A methionine, set just ahead of a proline in a loop, offers a greasy handhold on this target, a flavin reductase like domain-containing protein from Sphingomonadaceae. The structures and binding effects described here all came from prediction rather than measurement.

Target sequence: MCLSGIDSATFRSVLSSYATGVAVMTCTARDGRTGVMTVNSFASLSLDPPLVLWSIDKACDQMPAFADTDHYAVNILSAEQQDISNRLAMPGEDKLRDIPHEKGAGDAPLLPGCCAQIQCEIAERVEGGDHLILIGRVLATARSERDPLVYHGGGYRALK

Starting minibinder, 90 residues: SGDFELVLRFMRERAPPEQLDELEEIIRKAARSDDPEIRAAFRRLAAVLASGSSSERERKRAFRDLARVFYERTGEGVDVFGQFFLYLQG

Predicted complex (target, then binder):
Amino acid sequence: MCLSGIDSATFRSVLSSYATGVAVMTCTARDGRTGVMTVNSFASLSLDPPLVLWSIDKACDQMPAFADTDHYAVNILSAEQQDISNRLAMPGEDKLRDIPHEKGAGDAPLLPGCCAQIQCEIAERVEGGDHLILIGRVLATARSERDPLVYHGGGYRALK
Amino acid sequence: SGDFELVLRFMRERAPPEQLDELEEIIRKAARSDDPEIRAAFRRLAAVLASGSSSERERKRAFRDLARVFYERTGEGVDVFGQFFLYLQG
Repeated sequence: MCLSGIDSATFRSVLSSYATGVAVMTCTARDGRTGVMTVNSFASLSLDPPLVLWSIDKACDQMPAFADTDHYAVNILSAEQQDISNRLAMPGEDKLRDIPHEKGAGDAPLLPGCCAQIQCEIAERVEGGDHLILIGRVLATARSERDPLVYHGGGYRALK
Repeated sequence: SGDFELVLRFMRERAPPEQLDELEEIIRKAARSDDPEIRAAFRRLAAVLASGSSSERERKRAFRDLARVFYERTGEGVDVFGQFFLYLQG
């Protein structure tokens, strides 16, 4: 891949200056496989209609599950969930086999202990270079009093 | 040594500075492993990295495969690789 004048290492460094939360995106594909992926690309999009978005790296082994489903859940991680964040960023099959969870719309897994959760119907998939953007129509929300997991500079940070 | 240097370079160009020492240590363990599955995954990654025609997607997938194999065979690396992959995806 030729970089068009922007060095990738520099670009990642600059992007990492933008502090984000951390979310685990979950789905159940039509063939019954779960898709599970830790991301920091989650963002709001619209209040009316209620829309959110995130993007998945096409290099991710979970990409096929998210390509073959109608729903996903946004599991916004809490400050206590660094281990979950790291585990679910790894490639692999059946990544939730040891993690208790409930199921939401479209059988998307709902992880316990989160800061907040959003359940979505997929409204649109949009090409974005080396990523696929998933726009979700919001079906349900939940929030706890837990502090969020924060990501900045390539590492996790605590609020305060 | 050539294979190790290729993999190390891939990692250094893409990792946050604060992870470099820890990632280098785990890549070194993988390079020196006696486990045939880890050795095979490491060599596949090095071959992809040495290829003049491989895409970034192919390189990233091969690295993720090494991480998966290393974790499955040793039980190690999830914290290091997990943080790296979150950064690597951009």

That methionine is the target's M90. The binder initially approached it with helices 4 and 5, while also reaching the target's K58 and A59 loop, its R12 helix and the strands bearing T38 and Y151.

With R57Y/F81Y/L88V, the predicted association of binder and target deteriorated. In helix 4, Y57 kept arginine's packing on the target's K58 and A59 without the charge repulsion. In helix 5, Y81 still met the target's M90, while V88 traded a backbone hydrogen bond to the target's R12 for packing. These modest changes did not clearly explain the decline.

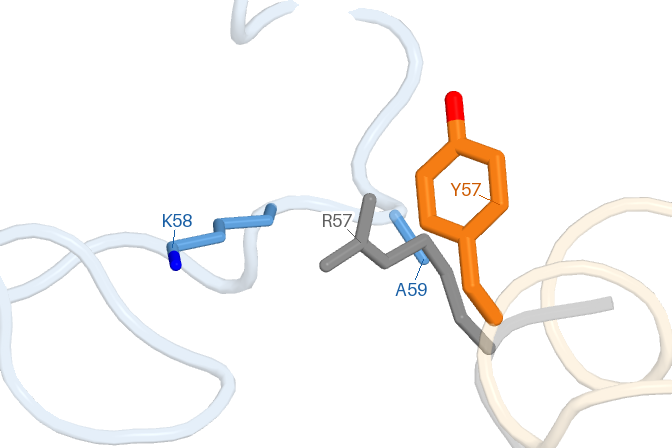
R57Y beside the target's K58 and A59, with the old side chain gray, the new one orange and target residues blue. The close-ups each come from a single predicted structure, whose polar contacts are dashed; the text goes by what most predictions agree on, which may be fewer bonds.

From what the model said, E56L/R64Q likely diminished binding relative to the start. Both lie in helix 4. Q64 formed hydrogen bonds to the backbone of the target's A59 and D61, which arginine had not done, while L56 gave up a faint touch on the target's R12. New hydrogen bonds alone did not guarantee a better design.

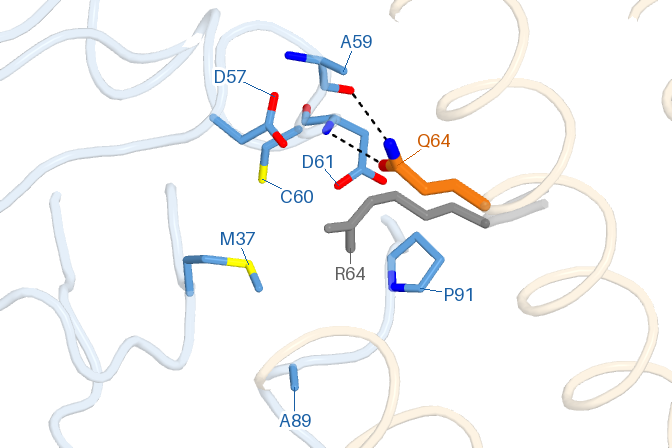
R64Q near the target's A59, D61 and P91.

When the binder carried P16H/G82Y/Y87Q, its predicted affinity fell far below that of the start, and no reliable pose emerged. The binder's loop residue P16 had rested on the target's G154, and Y87 had spanned the target's R12, S16 and G154. Losing that ring, or crowding the place where G82 skimmed the target, could have been responsible.

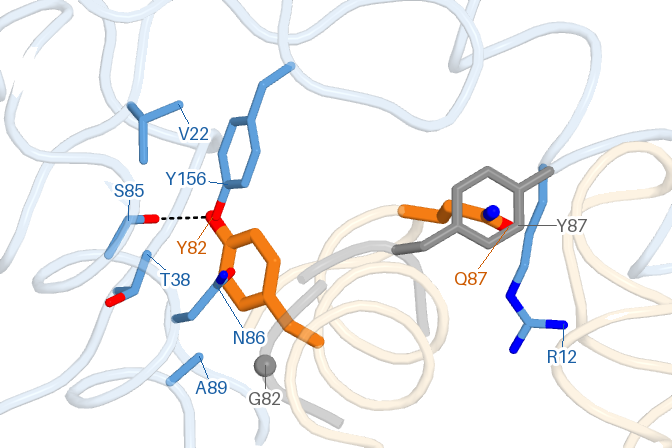
G82Y and Y87Q among the target's R12, N86, A89 and Y156.

With R64Q/Q83N, the modelled association improved, and this became the best design so far. Q64 again bonded to the target's A59 and D61 backbone. In helix 5, Q83 had merely packed on the target's Y156, whereas the shorter N83 made hydrogen bonds with the target's N86, Y151 and G154. That network plausibly helped, though neither substitution was tested alone. Both were carried forward.

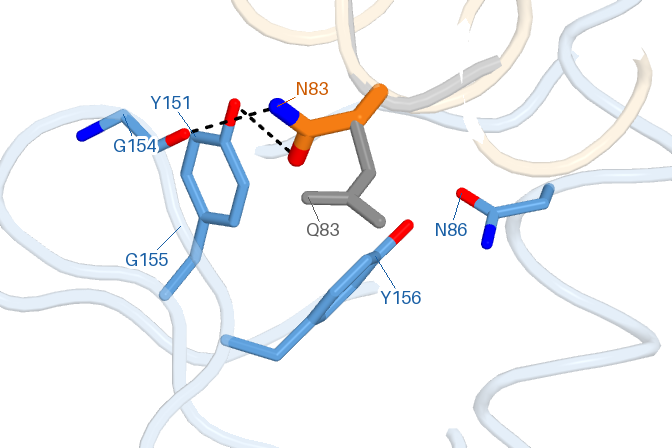
Q83N beside the target's N86, Y151, G154 and Y156.

According to the model, N83G/F85Q/L88S likely diminished binding greatly against this new best, leaving the pose uncertain. All three sit in helix 5. Glycine removed the asparagine side chain and tends to loosen helices, glutamine replaced a ring lying on the target's M90 and P91, and serine replaced a leucine with little target contact.

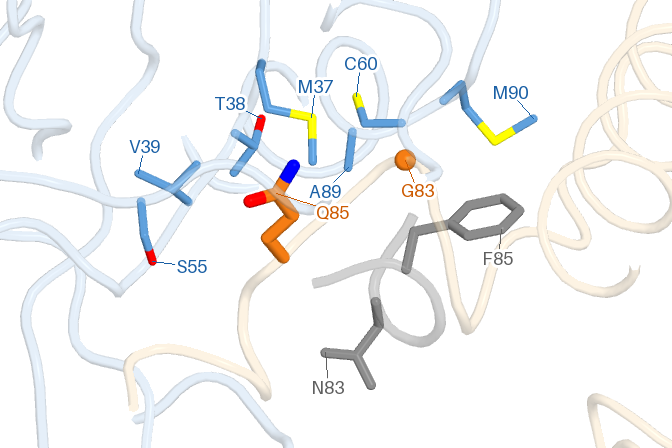
F85Q and N83G laid onto the earlier design's pose, near the target's T38, A89 and M90.

When the binder carried K60N/L86S, its computed affinity dropped steeply. In helix 4, K60 had formed a salt bridge with the target's D57, and asparagine found no steady partner. The binder's L86 had nestled among the target's V22, T38, V39, N40, Y151 and Y156, but serine reached only Y151. The design probably suffered from losing a charge pair and hydrophobic bulk together.

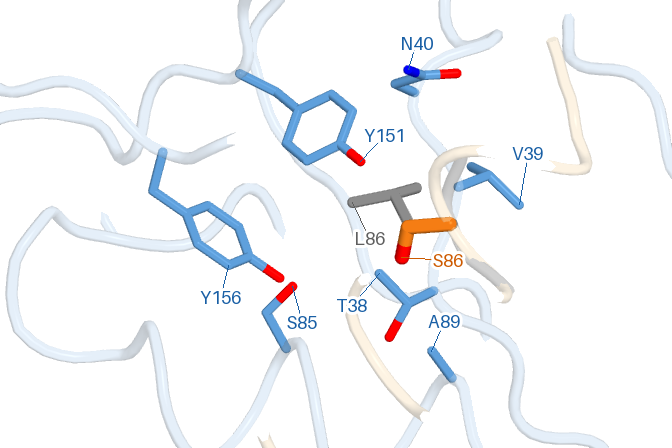
L86S among the target's T38, V39, N40, Y151 and Y156.

With R68Q/Y71F, the predicted association seemed to hold, and the best design so far stayed in place. These helix 4 positions still packed on the target's P91 and M90, respectively. Neither the arginine's charge nor the tyrosine's hydroxyl appeared necessary against such nonpolar partners.

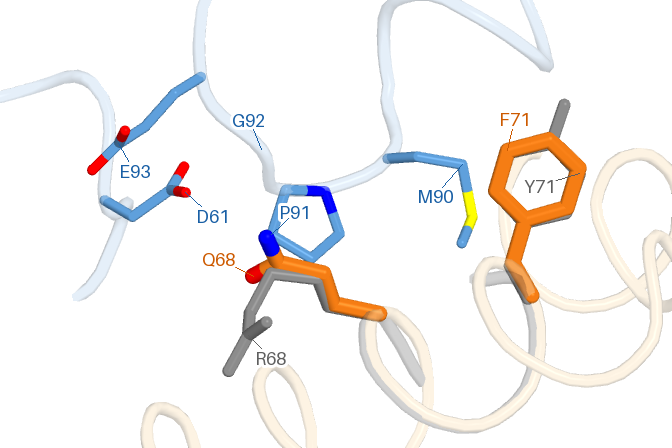
R68Q and Y71F beside the target's M90 and P91.

The model indicated that Q64M/F85H/L86P likely weakened binding severely, with no dependable placement of the binder. Methionine could not reproduce the hydrogen bonds of Q64, and histidine brought a more polar ring to the target's M90. Proline removed the well-seated L86 side chain and may also have distorted helix 5.

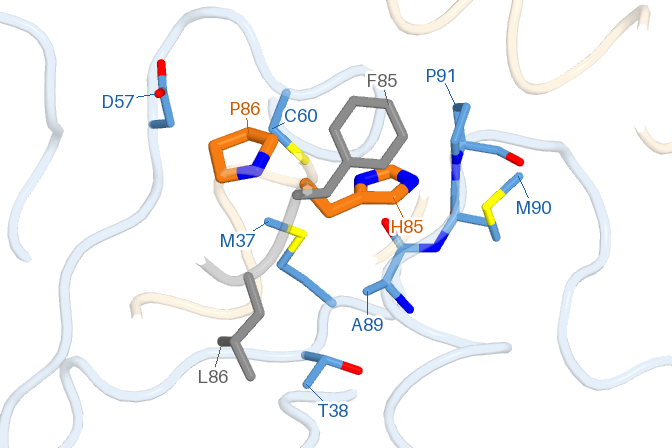
L86P and F85H laid onto the earlier design's pose, near the target's T38, M90 and P91.

When the binder carried Q64R/N83Q/G90V, its expected affinity fell. The restored R64 gained a salt bridge to the target's D57 but lost the bonds to the loop backbone, and Q83 kept only a backbone bond to the target's Y151 from the earlier network. At the binder's tip, V90 met the target's R12 and L15, abandoning glycine's backbone bonds to N40 and S41. The result was consistent with a preference for Q64 and N83.

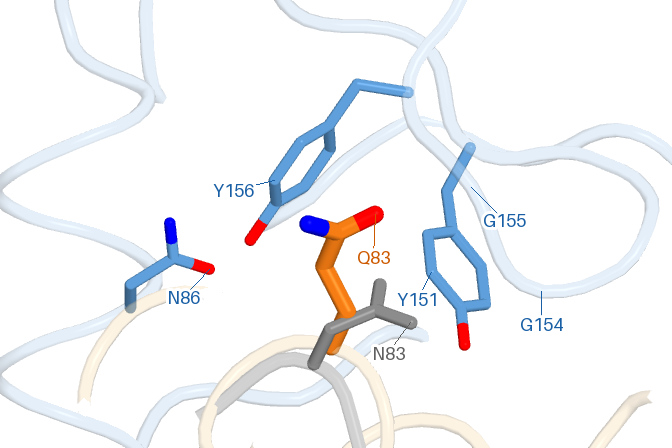
N83Q beside the target's N86, Y151, G154 and Y156.

With R57F/F85L/G90Q, the computed association improved, giving a new best design so far. F57 packed on the target's K58 and A59 without setting a positive charge beside the lysine. L85 kept contact with the target's M90 but not P91, and Q90 only grazed the target. Relief of repulsion was a possible reason, but tyrosine at 57 had offered that too in a poorer design, so the credit remained shared. All three were carried forward.

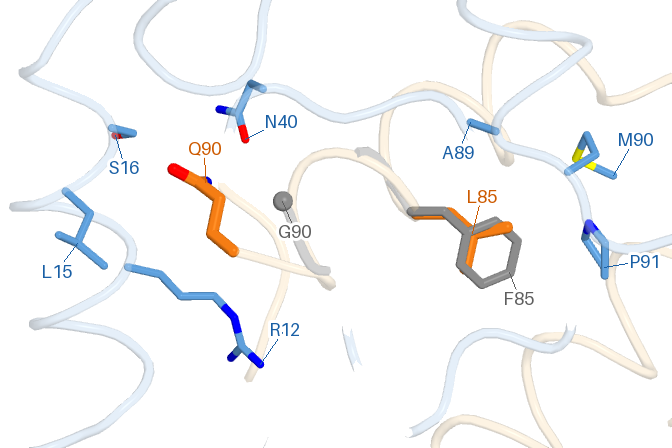
G90Q and F85L near the target's R12, N40, M90 and P91.

From what the model said, S51D/D79N likely had no effect on binding. The binder's loop position 51 made no lasting target contact with either side chain. In helix 5, N79 gained a hydrogen bond to the target's N86, but the pair offered no advantage and was not kept.

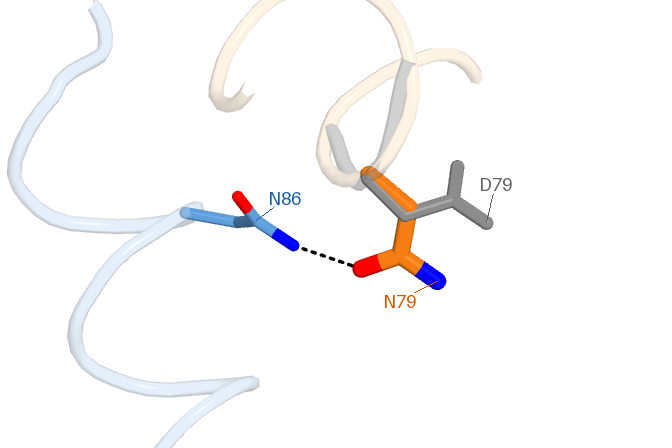
D79N next to the target's N86.

When the binder carried I26L/Q89L, its predicted affinity held steady, and neither substitution was retained. Position 26 in helix 2 stayed clear of the target. L89 added packing on the target's D57 and C60 while preserving the bond to H131, which came from the binder's backbone and so did not require glutamine.

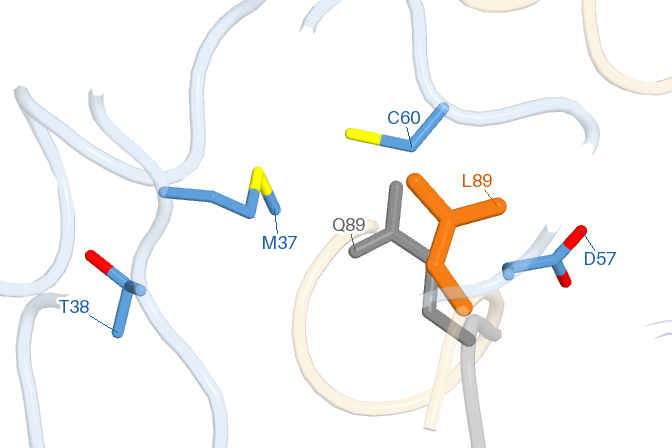
Q89L near the target's T38, D57 and C60.

With F81K/N83Q/L86I, the modelled association deteriorated sharply, and the binder found no convincing pose. Within helix 5, a charged lysine replaced a ring on the target's M90, the amide at 83 grew longer, and the branch point at 86 moved nearer the backbone. Any of these might have upset the fit.

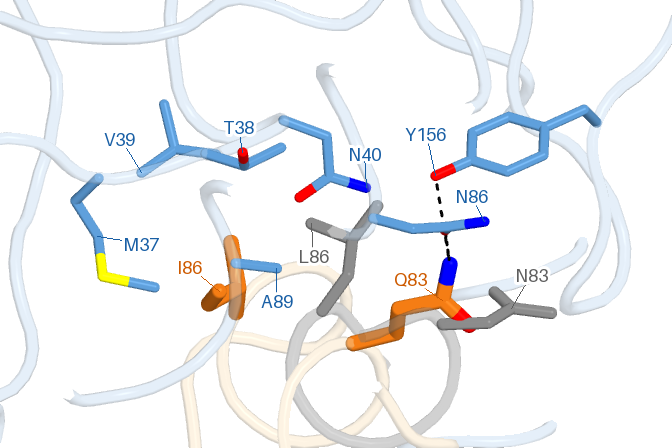
L86I and N83Q among the target's T38, N40, N86 and Y156.

The model suggested that E13V/Q90D likely diminished binding. Position 13 in helix 1 only brushed the target's A9, before and after. D90 engaged the target's N40, but the binder's Y87 lost hydrogen bonds to the target's S13 and Y151, and its Q19 lost one to G154. The gain at the tip may have cost more elsewhere.

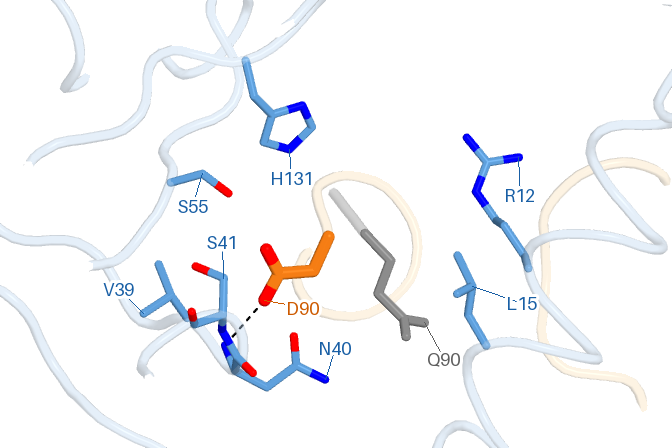
Q90D near the target's R12, N40 and H131.

When the binder carried E56D/R68E/L86I, its computed affinity was about unchanged, so the best design so far stood. D56 and E68 lay near like charges on the target's D130 and D61, though E68 still packed on P91. I86 met the target's T38, A89 and Y151. Isoleucine could therefore serve here, which pointed to F81K or N83Q as the likelier source of the earlier collapse.

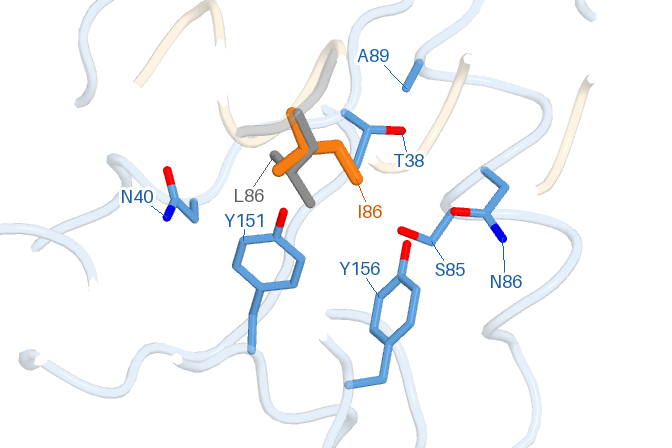
L86I among the target's T38, A89, Y151 and Y156.

With R61K/Q64A/G82N, the predicted association deteriorated greatly. In helix 4, K61 largely gave up arginine's packing on the target's A59 and D61, and A64 could not bond to their backbone. N82 gained contacts with the target's N86, A89 and M90, but the binder's F81 came off M90. As with tyrosine, a side chain at 82 may have wedged the surfaces apart.

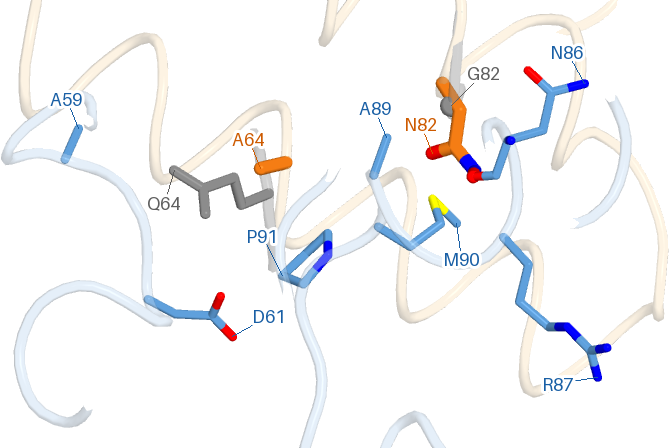
G82N and Q64A near the target's A59, D61, N86 and M90.

From what the model said, A67V/Y87F likely left binding as it was, and the pair was not adopted. V67 in helix 4 added packing on the target's M90 and P91. F87 still lay against the target's R12 and G154 but lost the hydrogen bonds to S13 and Y151, suggesting that the ring mattered more than the hydroxyl.

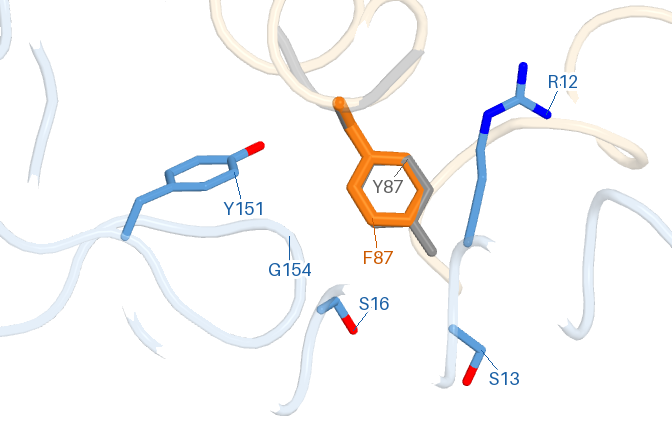
Y87F beside the target's R12, S13, Y151 and G154.

The best design overall carried R57F/Q64Q83-region changes in two steps, R64Q/Q83N followed by R57F/F85L/G90Q, and was predicted to bind better than the start, with a confidently modelled interface.

Final sequence: SGDFELVLRFMRERAPPEQLDELEEIIRKAARSDDPEIRAAFRRLAAVLASGSSSEFERKRAFQDLARVFYERTGEGVDVFGNFLLYLQQ

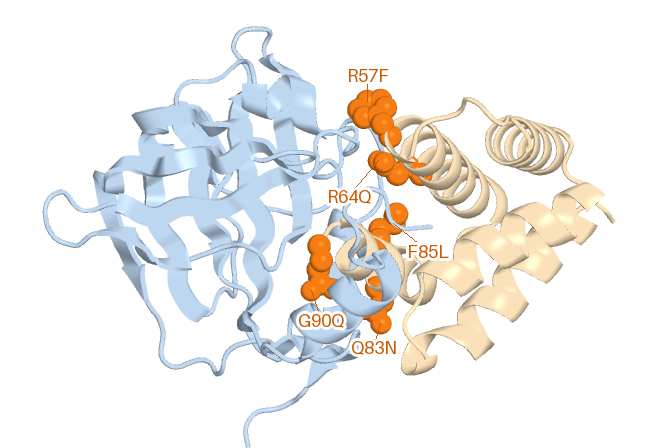
The whole final complex, with the target pale blue, the binder pale orange and side chains that differ from the start as orange spheres.

For this target, the predictions favored nonpolar cover over its M90, supplied by an aromatic at binder position 71, V78, F81 and leucine or phenylalanine at 85. They favored leucine or isoleucine at binder position 86, against the target's T38 and Y151, and an aromatic ring at 87, between the target's R12 and G154. The preferred polar contacts came from the binder's N83 to the target's Y151 and G154, from Q64 to the target's A59 and D61 backbone, and from K60 to the target's D57. The best design also placed an uncharged ring at 57 beside the target's K58 and kept glycine at 82, while binder positions 68, 79 and 89 tolerated change.

The predictions disfavored designs with a larger residue at binder position 82, polar replacements at 81, 85 or 87, serine or proline at 86, or the loss of N83, Q64 or K60. Because substitutions were always made in groups, each of these preferences remained an inference.